# Designing a minibinder against a LysM domain-containing protein

The target is a LysM domain-containing protein from Chloroflexota.

Target sequence: MIRYLYVFILSQQMKRRDTMPKLEGDNLSAVYKKLAAEKRTEFARKVALLKTKAEHKVAAGETLSALALKYYGKSAKDYWMLIYEANKAAIGENPNVIKAGMVLKVPDLPEDMK

Starting binder sequence: DDEEREYEQAFEDFLNNLAANVKSGGLSQETILAAIDRLERLLRDRGVLSERLRRRIDELRRRVRRAGGNPEEFLRTFEEMRQ

Structure prediction before any mutation:
Amino acid sequence: MIRYLYVFILSQQMKRRDTMPKLEGDNLSAVYKKLAAEKRTEFARKVALLKTKAEHKVAAGETLSALALKYYGKSAKDYWMLIYEANKAAIGENPNVIKAGMVLKVPDLPEDMK
Amino acid sequence: DDEEREYEQAFEDFLNNLAANVKSGGLSQETILAAIDRLERLLRDRGVLSERLRRRIDELRRRVRRAGGNPEEFLRTFEEMRQ
């Protein structure tokens, strides 16, 4: 009888620890990761539907932003992310690392970016 | 404005690319100087080479020439130039 009361009191103290934000925070982090993954998948799908405007052989020191400036007239992230996504398999996870000799597909601009 | 920020970001992206390529496989001084000249020409041809960007490019070129071929000096230069 006293043992069950003690366990009940401890259970209520554990419920009142608003440090449960850690568990709730972990759940929110997982939700944000899933939403981010879904957004990346949709962008990849959009880019996969774009026709190739040009193929560009990377010169030493060239960057994705410079290529976006060259082919789109704009160097902003939204523009060079198109090139990155179209060539992600060749470039890998770091968009800052494109190497001389790479041949990159430059996609057409989507209508909403013209 | 957003346009000025765009071109300053392009210069920072350029520095990040140079640093990554120095770290992964090395770039010669000659290759870095050629890359700087190519960026300057692209900005000029697009009519977006501001006086401020031109001065930053000139300073970067000067520091790369002084670095001689030392990868650590290149990386230090790129970091200092980032702002």

Every structure and change in binding described here is computed, not measured.

## Step 1: F14→H

With F14→H, the binder is predicted to underperform the template, meaning the best design so far, here the starting sequence. F14, on binder helix 1, grazes target G61 and T63. With the smaller, more polar histidine, the binder has no reliable placement, which suggests that this spot prefers a nonpolar side chain. F14 stays.

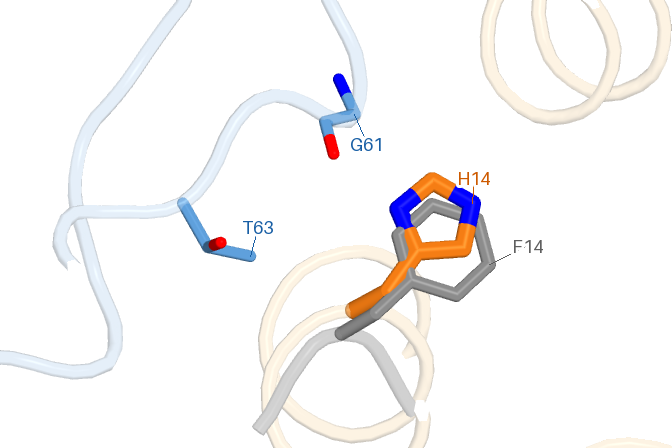
F14→H beside target G61 and T63, with the old side chain gray, the new one orange and target residues blue. The close-ups each come from a single predicted structure, whose polar contacts are dashed; the text counts only contacts that most of the models share.

## Step 2: A10→G, N21→D, S24→D, A35→R

Built into the template, A10→G, N21→D, S24→D and A35→R greatly loosen predicted binding. The original residues make only light contacts: on helix 1, A10 with target S65 and S75, N21 with I98 and K99, and S24 with K99; on helix 2, A35 with target A60 and G61. The variant's placement is uncertain. Glycine may weaken the helix, or arginine may crowd the target loop. None of the edits is kept.

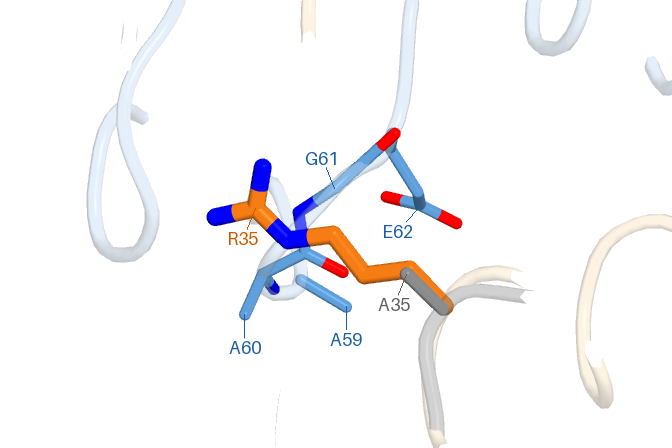
A35→R, overlaid on the template's pose, near target A59, A60, G61 and E62.

## Step 3: L18→R

L18→R is predicted to make the design bind far worse. L18, on helix 1, brushes target G61, and the arginine variant yields no dependable complex. A glycine offers no charged partner, so a long cationic side chain may be hard to accommodate against it. The template keeps leucine.

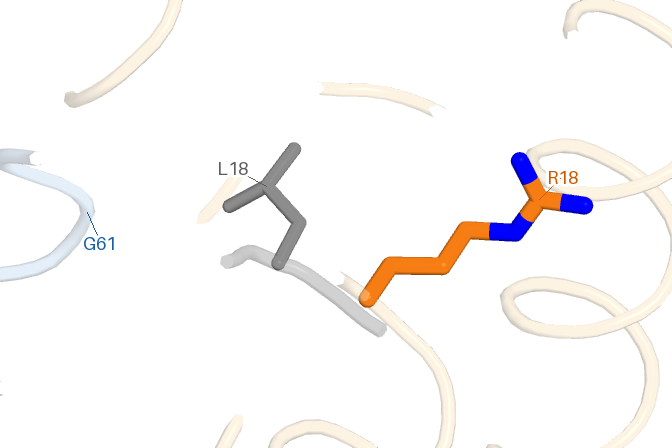
L18→R, overlaid on the template's pose, beside target G61.

## Step 4: G25→E

Carrying G25→E, the binder is expected to bind about as before. G25, on helix 1, has no lasting target contact, while glutamate just reaches target K99. The charges are complementary, but so glancing an encounter appears to add little. The edit is not adopted.

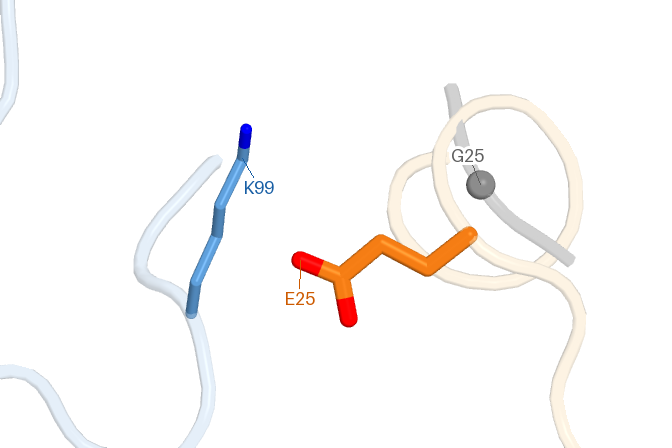
G25→E near target K99.

## Step 5: Y7→H, F14→M, L39→Q, L43→F

After Y7→H, F14→M, L39→Q and L43→F, the binder is predicted to hold the target far more tightly than the template does. On helix 1, position 7 trades packing against target L69 for a hydrogen bond to target S75, and M14 retains the light contact with target G61 and T63. On helix 2, Q39 newly grazes target A66, and F43 packs against target L69, which leucine only brushed. Binder N17 loses its hydrogen bond to the backbone of target E62.

Phenylalanine may take over the covering of target L69 while histidine serves a polar partner, but no single edit can be credited. This variant becomes the template.

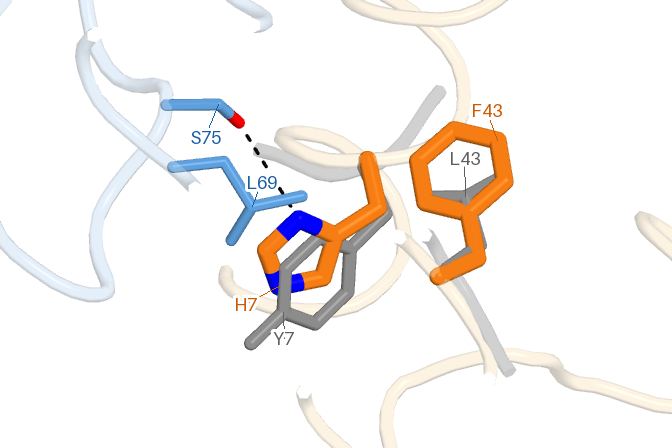
Y7→H and L43→F with target L69 and S75.

## Step 6: E6→R, H7→N, L42→Q, R46→A

The set E6→R, H7→N, L42→Q and R46→A falls far short of the template in predicted binding. On helix 1, E6 hydrogen-bonds to target S75 and the backbone of S75 and A76, and H7 also bonds to S75. On helix 2, L42 rests against target A66, L69 and K70, while R46 bonds to the backbone of the latter two. Disturbing both groups of contacts plausibly explains why no credible complex emerges. The template stands.

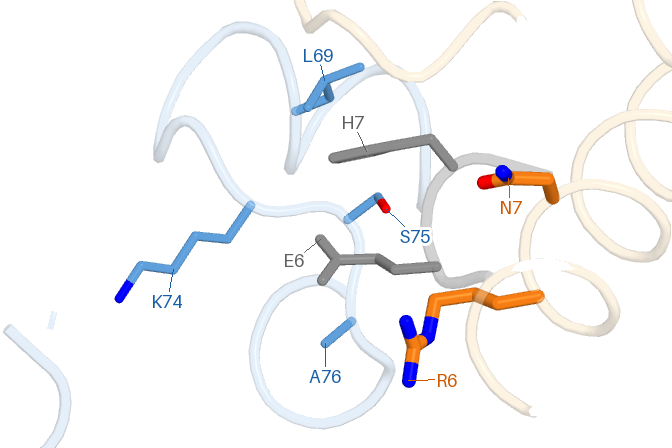
E6→R and H7→N with target L69, K74, S75 and A76.

## Step 7: E6→R, A35→M, R38→H, Q39→M

Introducing E6→R, A35→M, R38→H and Q39→M sharply weakens modelled binding. The new contacts are uncertain, but arginine's side chain cannot accept hydrogen bonds from the target backbone as E6 can. On helix 2, R38 lies against target A59 and E62 and bonds to the backbone of A60, a reach histidine may lack. The methionines replace residues that only skim the target. All are discarded.

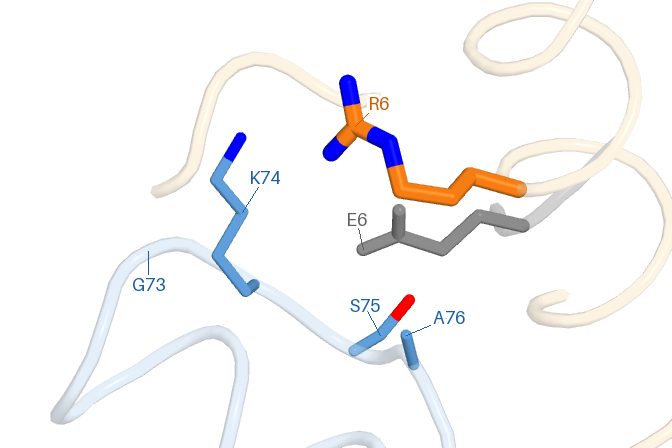
E6→R, overlaid on the template's pose, near target G73, K74, S75 and A76.

## Step 8: D13→L

D13→L makes predicted binding far worse. D13, on helix 1, packs against target T63 and hydrogen-bonds to target S65. Leucine cannot form that bond and instead meets target W80. Binder N16 gains packing against target N96, while the backbone of binder E6 loses its bond to target S75. The new packing apparently cannot replace the aspartate's polar contact, and D13 stays.

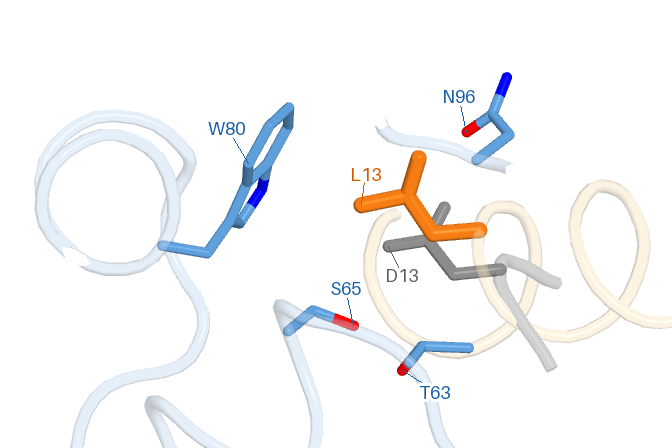
D13→L with target T63, S65, W80 and N96.

## Step 9: E6→W, M14→S, R46→M

With E6→W, M14→S and R46→M, the binder is expected to bind much less readily. The edits remove side chains that bond to the target backbone at S75 and A76 (from E6) and at L69 and K70 (from R46), and shorten the one grazing target G61 and T63. Any of these losses could explain why the variant finds no convincing position. The template is unchanged.

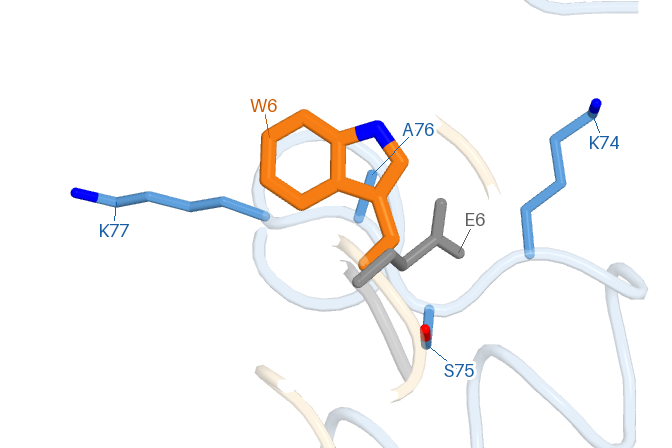
E6→W with target K74, S75, A76 and K77.

## Step 10: R46→K

After R46→K, the modelled binder holds the target more tightly than the template does. R46, on helix 2, bonds to the backbone of target L69 and K70 and packs against L69 and G73. Lysine keeps the bond to K70 and packs against L69 and K70. Its slimmer, still positive side chain may fit this end of the target helix better, despite giving up a hydrogen bond. K46 enters the template.

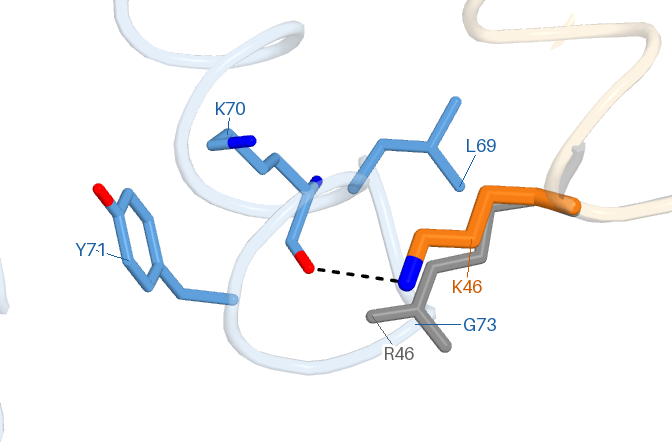
R46→K with target L69, K70, Y71 and G73.

## Step 11: H7→Y, A10→L, K46→V, A67→T

Together, H7→Y, A10→L, K46→V and A67→T are predicted to underperform the template by a wide margin. No trustworthy complex results. Valine cannot reproduce the bond from K46 to the backbone of target K70, and larger residues at binder positions 7 and 10 may crowd the area around target S75. Binder A67, on helix 3, has no steady contact to lose. The set is dropped.

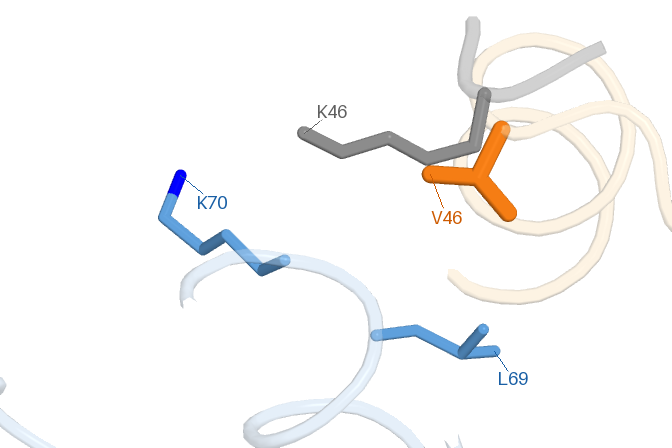
K46→V with target L69 and K70.

## Step 12: N17→T, L42→H, F43→W

Placed in the template, N17→T, L42→H and F43→W greatly loosen computed binding. N17, on helix 1, packs against target T63 and bonds to the backbone of target N96, which threonine may be too short to reach. The helix 2 edits add polarity and bulk where L42 and F43 cover target L69. With the variant's placement unresolved, these explanations are tentative. No edit is retained.

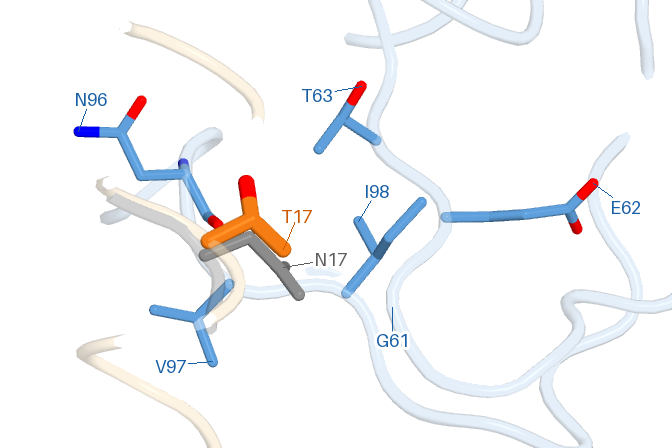
N17→T, overlaid on the template's pose, between target G61–T63 and N96–I98.

## Step 13: A10→L, K46→A, T77→A

A10→L, K46→A and T77→A are predicted to make the design bind far worse. L10 presses against target S65 and S75, which alanine only grazed. A46 still meets target L69 but loses both the packing and the bond with K70. Binder position 77, on helix 4, stays out of the interface.

Elsewhere, binder N17 gains bonds to the backbone of target G61 and E62, and binder A20 packs against target V97. Binder E6 and H7 each lose a bond to target S75, and E6 its packing against A76. Leucine may shift helix 1, or the missing lysine may matter more. The template stands.

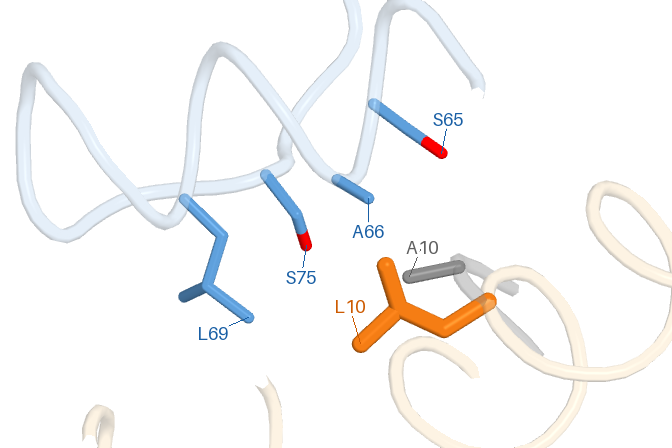
A10→L with target S65, A66, L69 and S75.

## Step 14: R5→E, H7→Y, K46→N, M81→F

Bearing R5→E, H7→Y, K46→N and M81→F, the binder is expected to engage the target much less readily. Y7 exchanges the bond to target S75 for packing against L69. N46 also meets target L69 but loses lysine's hold on target K70. Binder positions 5 (helix 1) and 81 (helix 4) make no steady contact before or after, so the other two edits are the likelier causes. None is carried forward.

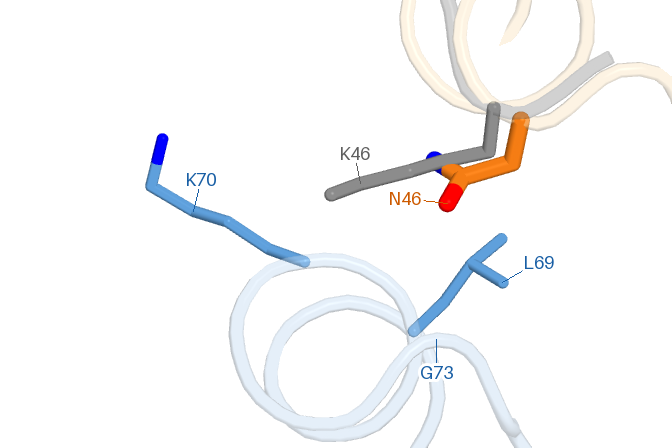
K46→N with target L69, K70 and G73.

## Step 15: H7→R, D13→Y, L42→K, F43→I

After H7→R, D13→Y, L42→K and F43→I, the predicted hold on the target is far looser than the template's. The edits replace the helix 1 residues bonded to target S75 and S65 and two helix 2 residues covering target L69. The new contacts cannot be assigned with confidence, though K42 would bring a like charge near target K70. The set is rejected.

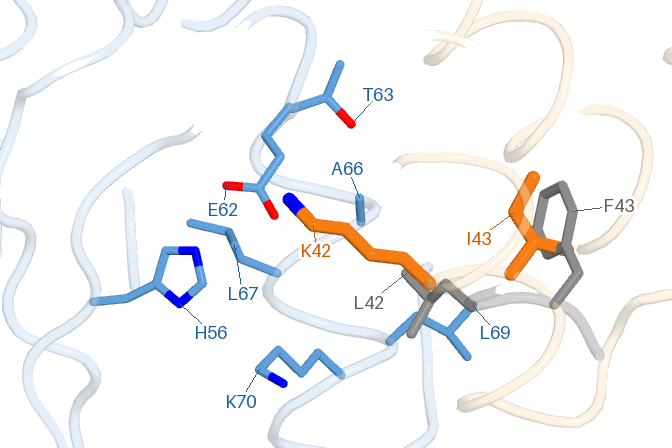
L42→K and F43→I, overlaid on the template's pose, near target residues including A66, L69 and K70.

## Step 16: E3→H, D13→M, A35→K, L42→Y

The combination E3→H, D13→M, A35→K and L42→Y trails far behind the template in predicted binding. No clear binding mode emerges. Methionine removes the carboxylate bonded to target S65, lysine adds length beside target A60 and G61, and tyrosine may overfill leucine's site against target A66, L69 and K70. Binder E3, on helix 1, has no lasting contact. The template remains.

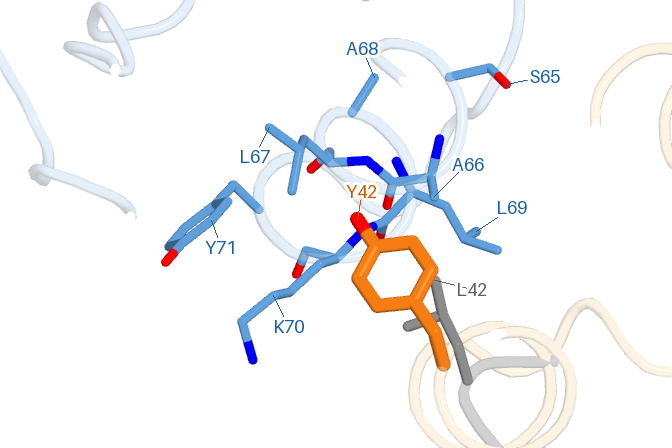
L42→Y, overlaid on the template's pose, against target S65 through Y71.

## Step 17: A20→Y, N21→Y, R38→M, L42→Q

Engineered into the template, A20→Y, N21→Y, R38→M and L42→Q sharply loosen predicted binding. On helix 1, A20 and N21 skim target V97 and I98, where two tyrosines may not fit. M38 cannot make arginine's bond to the backbone of target A60, and Q42 makes a nonpolar contact polar. The variant's position is too uncertain to separate these effects, and it is set aside.

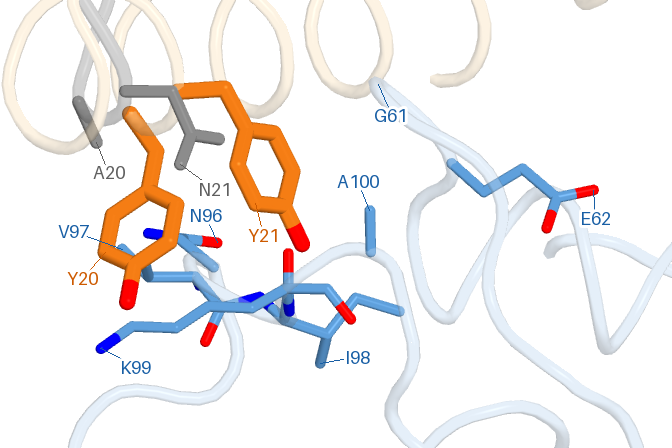
A20→Y and N21→Y, overlaid on the template's pose, near target G61, E62 and N96 through A100.

## Step 18: A10→V, V22→Y, G25→E

A10→V, V22→Y and G25→E, all on helix 1, are predicted to make the design bind better. V10 packs against target S65 and A66, where alanine only grazed S65 and S75. E25 forms a salt bridge with target K99, while position 22 remains without steady contact. Binder H7 now packs against target L69 and binder M14 against target G61, whose backbone gains a bond from binder N17. H7 and the E6 backbone lose their bonds to target S75, so those appear dispensable.

G25→E alone makes little difference in step 4, so any benefit from it probably depends on other edits. All three are kept.

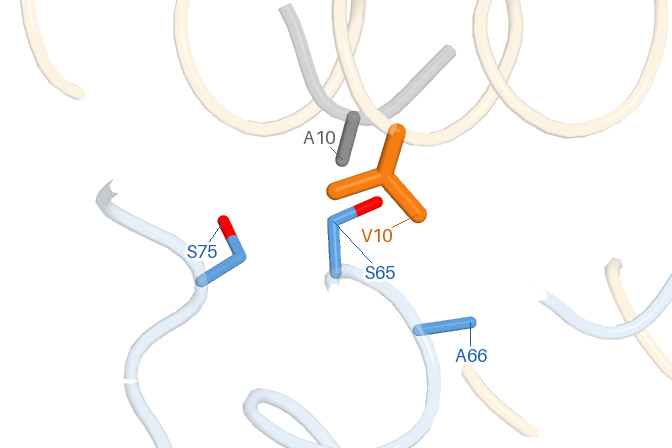
A10→V with target S65, A66 and S75.

## The final design

The step 18 variant is the best overall, with a confidently modelled interface and far better predicted binding than the start. It carries Y7→H, A10→V, F14→M, V22→Y, G25→E, L39→Q, L43→F and R46→K.

Final sequence: DDEEREHEQVFEDMLNNLAANYKSEGLSQETILAAIDRQERLFRDKGVLSERLRRRIDELRRRVRRAGGNPEEFLRTFEEMRQ

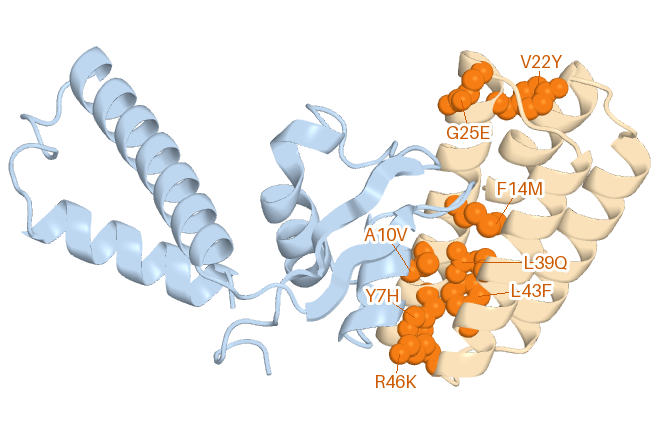
The final complex, with the target pale blue, the binder pale orange and side chains that differ from the start as orange spheres.

## What this target wants from a binder

On binder helix 1, the predictions favor polar side chains that pair with the target's serines and exposed backbone: E6 with target S75 and A76, D13 with S65, N17 with G61, E62 and I98, and N21 with I98. Between them sit nonpolar residues of modest size: V10 against target S65 and A66, M14 and L18 against G61, and A20 against V97. Binder H7 meets target L69, and E25 pairs with target K99.

On helix 2, they favor hydrophobic L42 and F43 around target L69, flanked by long, basic R38 and K46, which reach the target backbone at A60 and K70.

Single edits give the clearest predicted preferences: lysine over arginine at 46, and avoiding leucine at 13, histidine at 14 and arginine at 18. Every variant that replaces E6, R38 or L42, or shortens K46, is also predicted to bind far worse, though always in company with other edits.